# Editing an antibody Fv against a WxcM-like C-terminal domain

The target was a WxcM-like C-terminal domain from Bacteroidota: MISIIPVEKAGEDERGSTHFFENDRTGQFIVAYRKQGSASGRHYHKGLSANKNPEKIILMQGEVTLNWFNVQGEEKGTEKIKAPALIAIEPYAWHEVIAETDIMILELNSFEDGNMDTFRV

The starting binder was an antibody Fv: VH: QVQLVQSGAEVKKPGASVKVSCKASGYTFTSIQTHWVRQAPGQGLEWMGRILEPVDFKKYAPRLQDRVTMTRDTSTSTVYMELSSLRSEDTAVYYCARLYPEDGYYMDYWGQGTTVTVSS VL: DVVMTQSPLSLPVTLGQPASISCKSSQSLLDDEGFNYLNWFQQRPGQSPRRLIYEALFLDSGVPDRFSGSGSGTDFTLKISRVEAEDVGVYYCMQDFMIVLTFGQGTRLEIK

Co-folded model of the target and the binder:
């Protein structure tokens, strides 16, 4: 249901680090900034758009707690995730992203990719 | 239809603890969020915290986090709220609530409330 | 914590007349997709609370259409177009934008 893949580190020097990821998506993407203590998501998608099947999010800075469960099964978990990380969220995975610090995320989707495909429970 | 049934009224002395139960029954019951809200006599509603039952994840109101504990028993569909080091200002009706029911049902569910009286 | 401030705190109303309750939040409850994380609850005397409005605007199931919600961001309003006797009680706004939920102080509606 949830895949957490460390973004591959390409190198590091006195200025910081460089990381790679593979992108299989096109169109408009979202860069979002969230304050510490915020909660995002608290919903699931049915994956009607290809960019929501799965949903892919890159945590670019900070730390989150990801709570999730399968609304159609028994799979579930709580993950503590530090940047950088690629998070893939399968359809029917209810998810809640709690910002433990200020965070920056890149969503490999647009707002339209969730249109009429966002379900709260 | 979903019902939340709470344990009965309690009378406690200052310094004691109280544990209130909230049992859910009804048709479709996926373990979800259970919230606890209290109301002192003549006062407004105060959110105490939430347990996210599928993953046993708890978040408490900052004012109460040192004294409140929420737990669950998935085999009986029951959640518990325990408040320790009781004081007279903890005298209140304690409610459990499911504020985010299942997809397609836009209504909340509340327990009947549990009166806790703290007196010396 | 997000502070929710209601006004008035006491609202005497004549039967059949409109009523209006204001709720202001200490920060915007509007998300980047245009949803407001603001809810309205009713508590009749001696009863548990019940949600009337979710996402600032939408009636919960079984709520009479004389109730309506409006507003966005930090300023929200609950209206009752024609007050009926069963509307007596206390009305609360509540935000669920942040992980820590907070209620307004409540507005007591009474028939005068």
């Amino acid at each position: 249901m949830i895949s957490i893949i460390p973004v591959e580190k390409a190198g590091e020097d006195e200025r910081g680090s460089t990381h790679f990821f593979e992108n299989d998506r096109t169109g408009q993407f979202i860069v979002a900034y969230r304050k510490q203590g915020s909660a995002s998501g608290r919903h699931y998608h049915k994956g009607l758009s290809a960019n929501k099947n799965p949903e892919k999010i890159i945590l670019m800075q900070g730390e989150v707690t990801l709570n999730w469960f399968n609304v159609q099964g028994e799979e579930k978990g709580t993950e503590k995730i530090k940047a950088p990380a690629l998070i893939a969220i399968e359809p029917y995975a209810w998810h809640e992203v709690i910002a433990e610090t200020d965070i920056m995320i890149l969503e490999l989707n647009s707002f339209e990719d969730g249109n009429m495909d966002t379900f709260r429970v | 239809q979903v019902q939340l049934v709470q344990s009965g009224a309690e009378v406690k002395k200052p310094g004691a603890s109280v544990k209130v139960s909230c049992k859910a029954s009804g048709y479709t019951f996926t373990s979800i969020q259970t919230h606890w809200v209290r109301q002192a006599p003549g006062q407004g509603l105060e959110w105490m915290g939430r347990i996210l039952e599928p993953v046993d994840f708890k978040k408490y109101a900052p004012r109460l986090q040192d004294r409140v504990t929420m737990t669950r028993d998935t085999s009986t569909s029951t959640v518990y709220m325990e408040l320790s080091s009781l004081r007279s200002e903890d005298t209140a009706v304690y409610y459990c609530a499911r504020l985010y029911p299942e997809d397609g049902y836009y209504m909340d569910y509340w327990g009947q409330g549990t009166t806790v009286t703290v007196s010396s | 914590d997000v502070v929710m401030t209601q006004s008035p705190l006491s609202l005497p109303v004549t039967l059949g007349q409109p009523a209006s309750i204001s709720c202001k939040s200490s920060q915007s409850l509007l998300d980047d997709e245009g949803f407001n994380y603001l809810n309205w609850f009713q508590q009749r005397p001696g009863q548990s609370p019940r949600r009337l409005i979710y996402e600032a605007l939408f009636l919960d199931s079984g709520v009479p259409d004389r109730f309506s919600g409006s507003g966005s961001g930090t300023d929200f309003t609950l209206k009752i177009s024609r007050v009926e006797a069963e509307d007596v009680g206390v009305y609360y706004c509540m935000q669920d934008f942040m992980i820590v939920l907070t209620f307004g102080q409540g507005t007591r509606l009474e028939i005068k």

Binder residues are labelled heavy or light and numbered sequentially along each chain; residues with neither label belong to the target. Every structure and binding outcome here was computed, and none was measured.

At the site, the second heavy-chain loop lay across strands carrying T65, N67, F69, K76, W94 and I98. The light chain met R34, R42, F111 and the stretch around G37. Both chains reached the target's tail, F119 to V121. Each mutant was built on and compared with the baseline, the best design up to that point.

## Heavy V55N, heavy Y100W and light D32Q

Heavy V55 rested on N67, K76 and G77, while heavy Y100 grazed the tail. Light D32 formed a salt bridge with R34 and touched F111. With these edits installed, the binder was predicted to be far inferior.

No reliable pose emerged, so the loss could not be traced to any one edit.

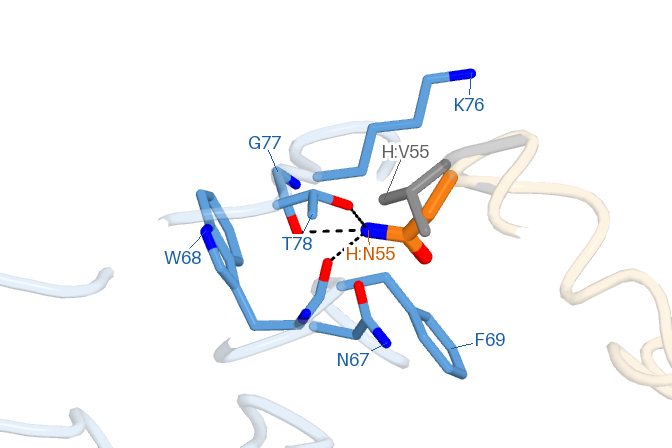
Heavy V55N near N67, K76 and G77, with the old side chain gray, the new one orange and target residues blue. Here and below, any dashes link polar atoms that lie close in one sampled model; the text counts only contacts that most of the models share.

## Heavy F57N and light F35K

Heavy F57 covered T65, N67 and I98, whereas light F35 had no lasting contact. The predicted effect on binding was unfavorable.

Heavy N57 hydrogen-bonded to N67 but left T65 and I98, and light I99 also lost I98. Light K35 found no partner. The hydrogen bond probably did not repay the lost nonpolar packing.

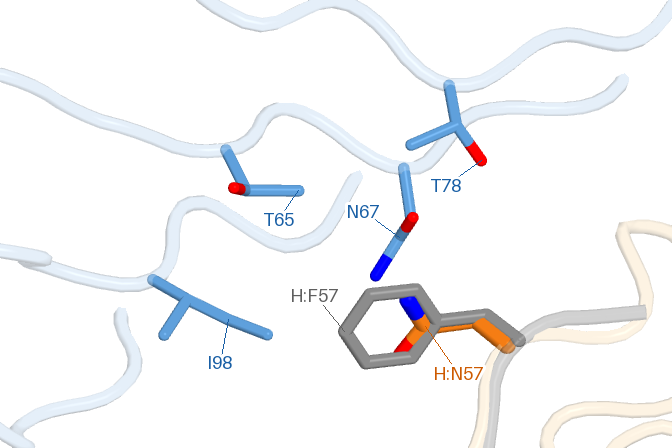
Heavy F57N beside T65, N67 and I98.

## Heavy F57N and heavy D103N

The same ring replacement came with removal of the charge on heavy D103, which lay against F119. With both in place, modelled binding was weaker than for the baseline.

Heavy N57 again held only N67, and heavy N103 merely brushed V121. Heavy K59 gained packing with I98 and a salt bridge to E100, apparently too little to compensate.

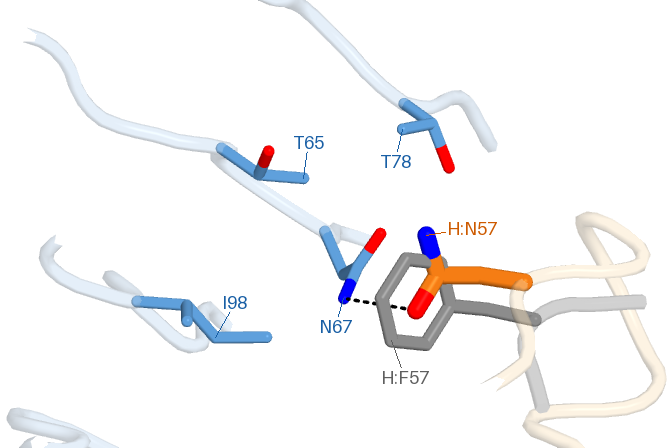
Heavy F57N with T65, N67, T78 and I98.

## Heavy F57S and light D96N

Serine replaced the ring over T65, N67 and I98, and asparagine replaced light D96, which bonded to R42 and paired with R120. Following these edits, the Fv was expected to bind more weakly.

Heavy S57 offered only a hydrogen bond to N67, and light N96 kept just a faint touch on R42. Heavy K59 again reached I98 and E100, but lost packing and charge pairing likely mattered more.

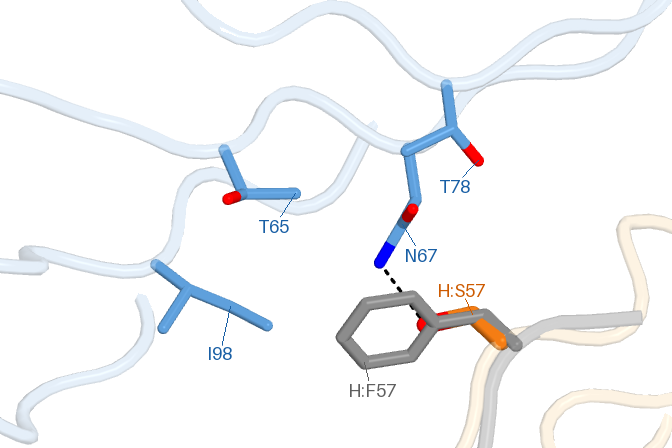
Heavy F57S near T65, N67 and I98.

## Heavy Q33G and heavy D103E

Heavy Q33 skimmed W94 and V121, and heavy D103 sat on F119. For this mutant, predicted affinity declined.

The glycine made no stable contact, and the longer acid moved to R120. Heavy P101 gained W94, but light D32 and light E33 both left F111, suggesting a wider shift that fitted less well.

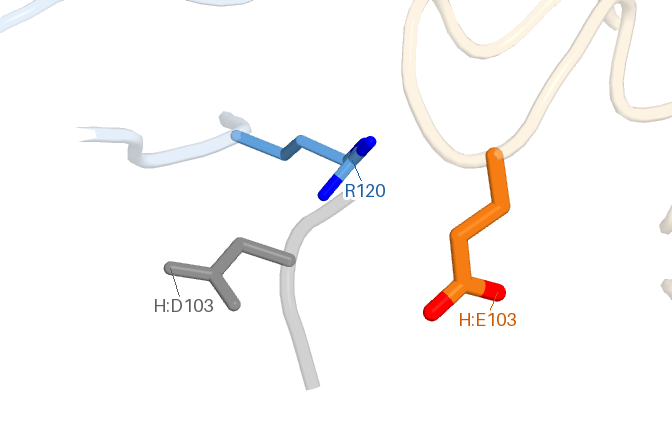
Heavy D103E beside R120, with the old binder laid onto the new pose.

## Heavy V55S and light E55Q

Heavy V55 lay against N67, K76 and G77, and light E55 formed a salt bridge with R120. These edits made a far poorer binder in the prediction.

The complex could not be placed with confidence. Losing the valine's packing, the charge pair or both may have been responsible.

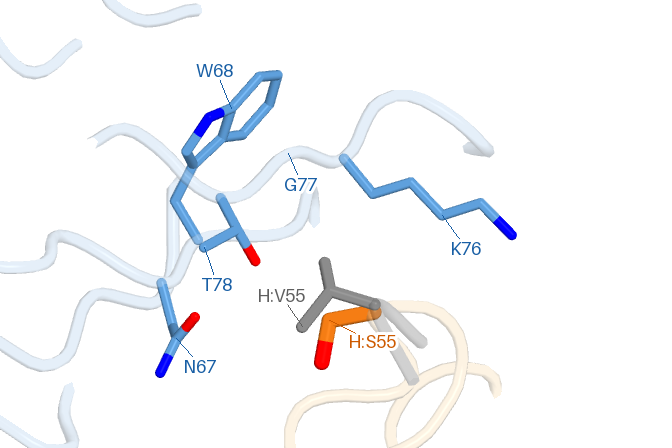
Heavy V55S near N67, K76 and G77, with the mutant laid onto the baseline pose.

## Heavy I32L, heavy F57N and heavy D103N

This mutant repeated an earlier pair, at residues facing I98 and F119, and also reshaped heavy I32, which touched V121. The computed effect on binding was strongly unfavorable.

There was no dependable structure to inspect. Since the pair alone had cost less, leucine probably added to the damage.

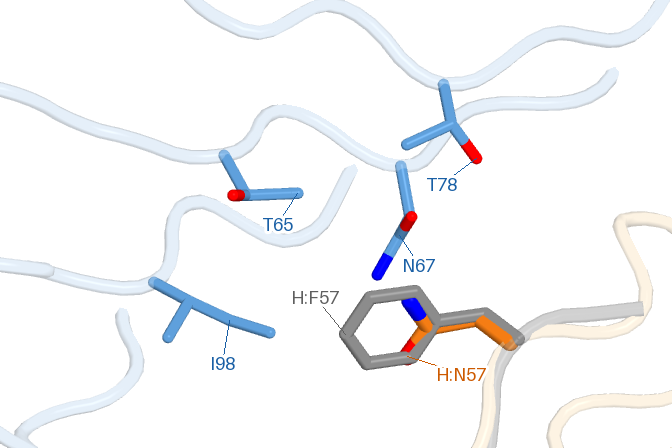
Heavy F57N against T65, N67 and I98.

## Heavy F57H and light F97L

Histidine replaced the phenylalanine over T65, N67 and I98, and leucine replaced light F97, which only grazed A39 and R42. Predicted binding was about the same as for the baseline, which stayed unchanged.

Heavy H57 touched and hydrogen-bonded to N67 alone. Light L97 gained a backbone-to-backbone hydrogen bond with A39, and heavy D103 bonded to the R120 backbone. These gains may have offset the lost packing.

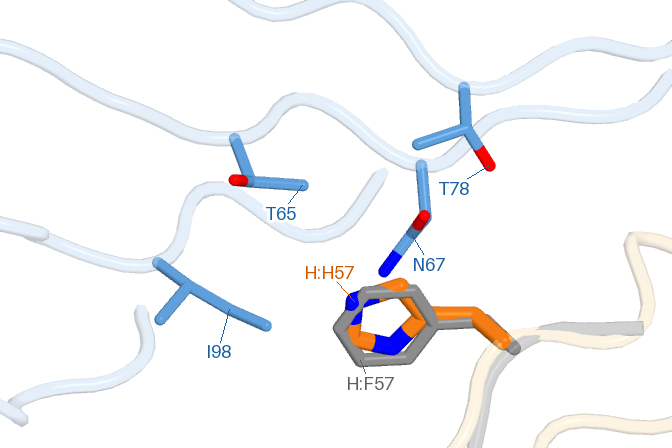
Heavy F57H beside T65, N67 and I98.

## Heavy V55D and heavy P101Y

An acid replaced the valine on N67, K76 and G77, and tyrosine replaced heavy P101, which lightly touched R120 and V121. Afterward, the Fv was predicted to bind much more weakly.

No trustworthy pose resulted. Burying a charge or losing proline's restraint on the loop could each be costly.

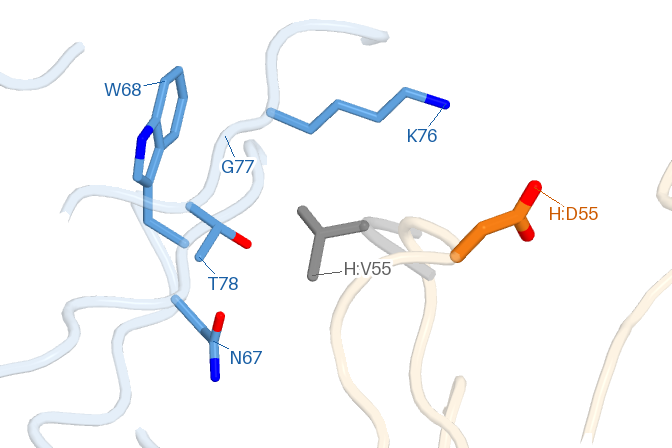
Heavy V55D near N67, K76 and G77, with the mutant laid onto the baseline pose.

## Heavy F57T, light D32N and light V100P

Heavy F57 covered its strand patch, light D32 met R34 and F111, and light V100 had no regular partner. Computed affinity fell sharply.

The pose was too uncertain to explain why. Proline may have distorted the third light-chain loop, compounding the loss of the ring.

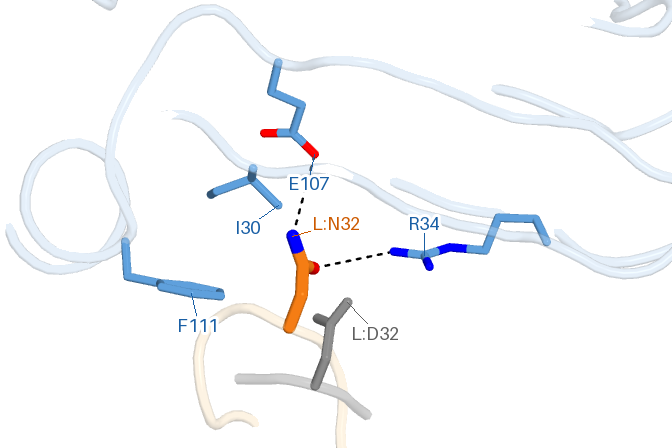
Light D32N among target I30, R34, E107 and F111.

## Heavy T30I, light E33D and light F97I

Heavy T30 had no persistent contact, light E33 leaned on F111, and light F97 skimmed A39 and R42. With these edits installed, the binder was predicted to be superior, and it became the baseline.

Heavy I30 reached the nonpolar F69 and V71, and light I97 made the same backbone bond to A39 that leucine had. Light D33 loosened from F111, light D31 paired with R34, and light D32 sat near the like-charged E107. The added packing and bonds plausibly helped, though no edit was tested alone.

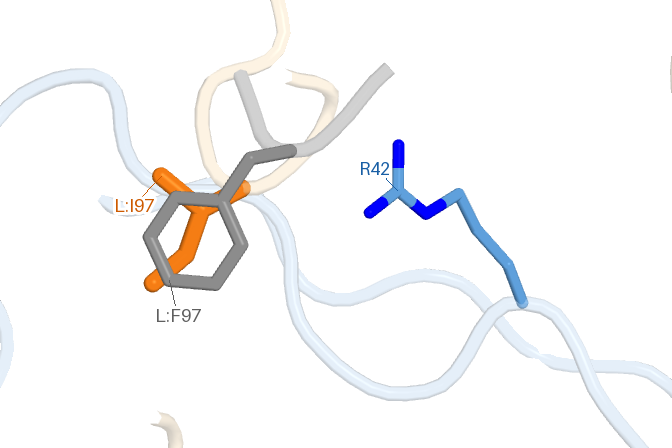
Light F97I beside R42.

## Light D32N and light D96E

In the new baseline, light D32 met R34 and F111 but lay close to E107. Light D96 had only its backbone hydrogen bond to R42. The predicted effect on binding was favorable, and both edits were carried forward.

Light N32 hydrogen-bonded to R34 and settled on target I30 and A32, while light E96 kept R42 and formed a salt bridge with R120. The amide likely relieved repulsion, and the longer acid probably reached R120 more easily. Heavy Y100 also engaged R120, and heavy I32 picked up F69 as heavy I30 lost its contacts.

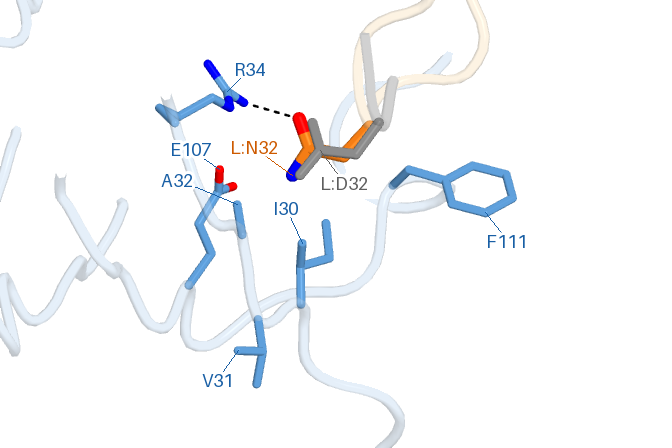
Light D32N with target I30, A32, R34 and E107.

## Light D31Y and light N32W

Light D31 formed a salt bridge with R34, and light N32 bonded to the same arginine beside target I30 and A32. With two aromatics in their place, modelled binding was weaker than for the baseline.

Light Y31 lay on S40, and light W32 on target I30, R34 and F111. The added bulk apparently could not replace two polar links to R34.

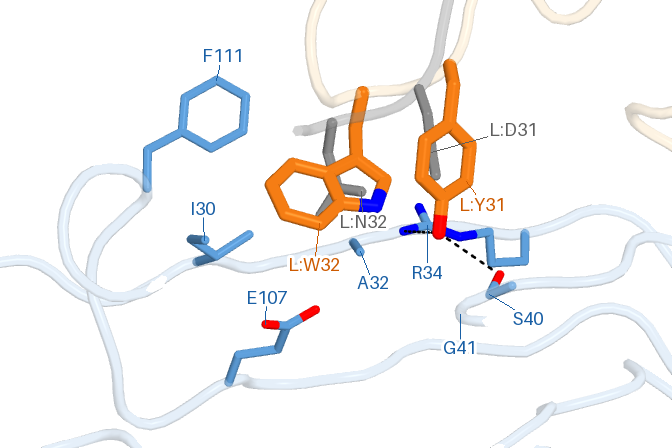
Light N32W and light D31Y near target I30, R34, S40 and F111.

## Heavy I32V, heavy F57N and heavy G104D

Heavy I32 spanned F69 and V121, heavy F57 still covered T65, N67 and I98, and heavy G104 had no firm contact. Following these edits, the Fv was expected to bind more weakly.

Neither heavy V32 nor heavy D104 held the target, heavy N57 kept only N67, and neighbors lost contacts with F119 and V121. Thinner packing on both strands and tail was the likely cause.

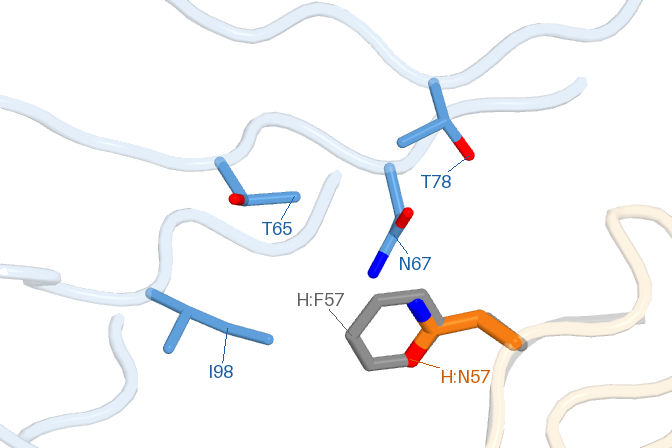
Heavy F57N facing T65, N67 and I98.

## Heavy I32V, heavy G104D and heavy Y105I

Heavy I32, on F69 and V121, was again shortened, alongside edits at heavy G104 and heavy Y105, neither in steady contact. Predicted affinity held steady, and the baseline was kept.

Heavy V32 retained F69 but lost V121, heavy D104 met F119, and heavy I105 found no partner. The contrast with the previous mutant suggested that keeping heavy F57 mattered, although heavy Y105I also differed.

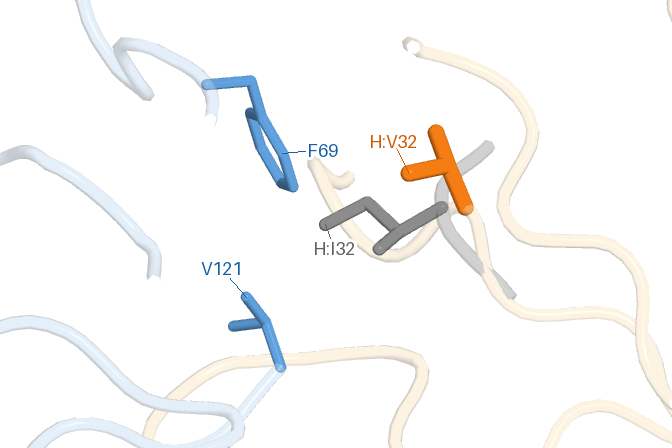
Heavy I32V with F69 and V121.

## The final design and what this target favors

The best design carried heavy T30I with light D32N, light E33D, light D96E and light F97I, and was predicted to bind far better than the start: VH: QVQLVQSGAEVKKPGASVKVSCKASGYTFISIQTHWVRQAPGQGLEWMGRILEPVDFKKYAPRLQDRVTMTRDTSTSTVYMELSSLRSEDTAVYYCARLYPEDGYYMDYWGQGTTVTVSS VL: DVVMTQSPLSLPVTLGQPASISCKSSQSLLDNDGFNYLNWFQQRPGQSPRRLIYEALFLDSGVPDRFSGSGSGTDFTLKISRVEAEDVGVYYCMQEIMIVLTFGQGTRLEIK

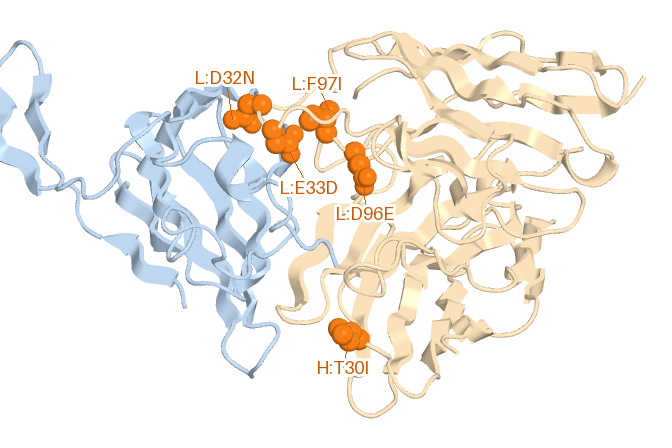
The final complex, with the target pale blue, the binder pale orange and side chains that differ from the start as orange spheres.

On the strands, the predictions favored nonpolar cover from heavy V55 and heavy F57. Every mutant with a polar residue at heavy 55 fared far worse, and small polar residues at heavy 57 always accompanied a loss, while histidine broke even. At heavy 32, isoleucine bridged F69 and V121.

Around the arginines, they favored well-placed polar groups: light E55 and light E96 for R120, and light D31 for R34, with a neutral amide at light 32, where E107 lay close. An aliphatic residue at light 97 went with backbone pairing to A39.

Because edits came in groups, these preferences remain inferences. Together they argued against trading broad packing for a single hydrogen bond, neutralizing the acids facing R120, or replacing the partners of R34 with bulky aromatics.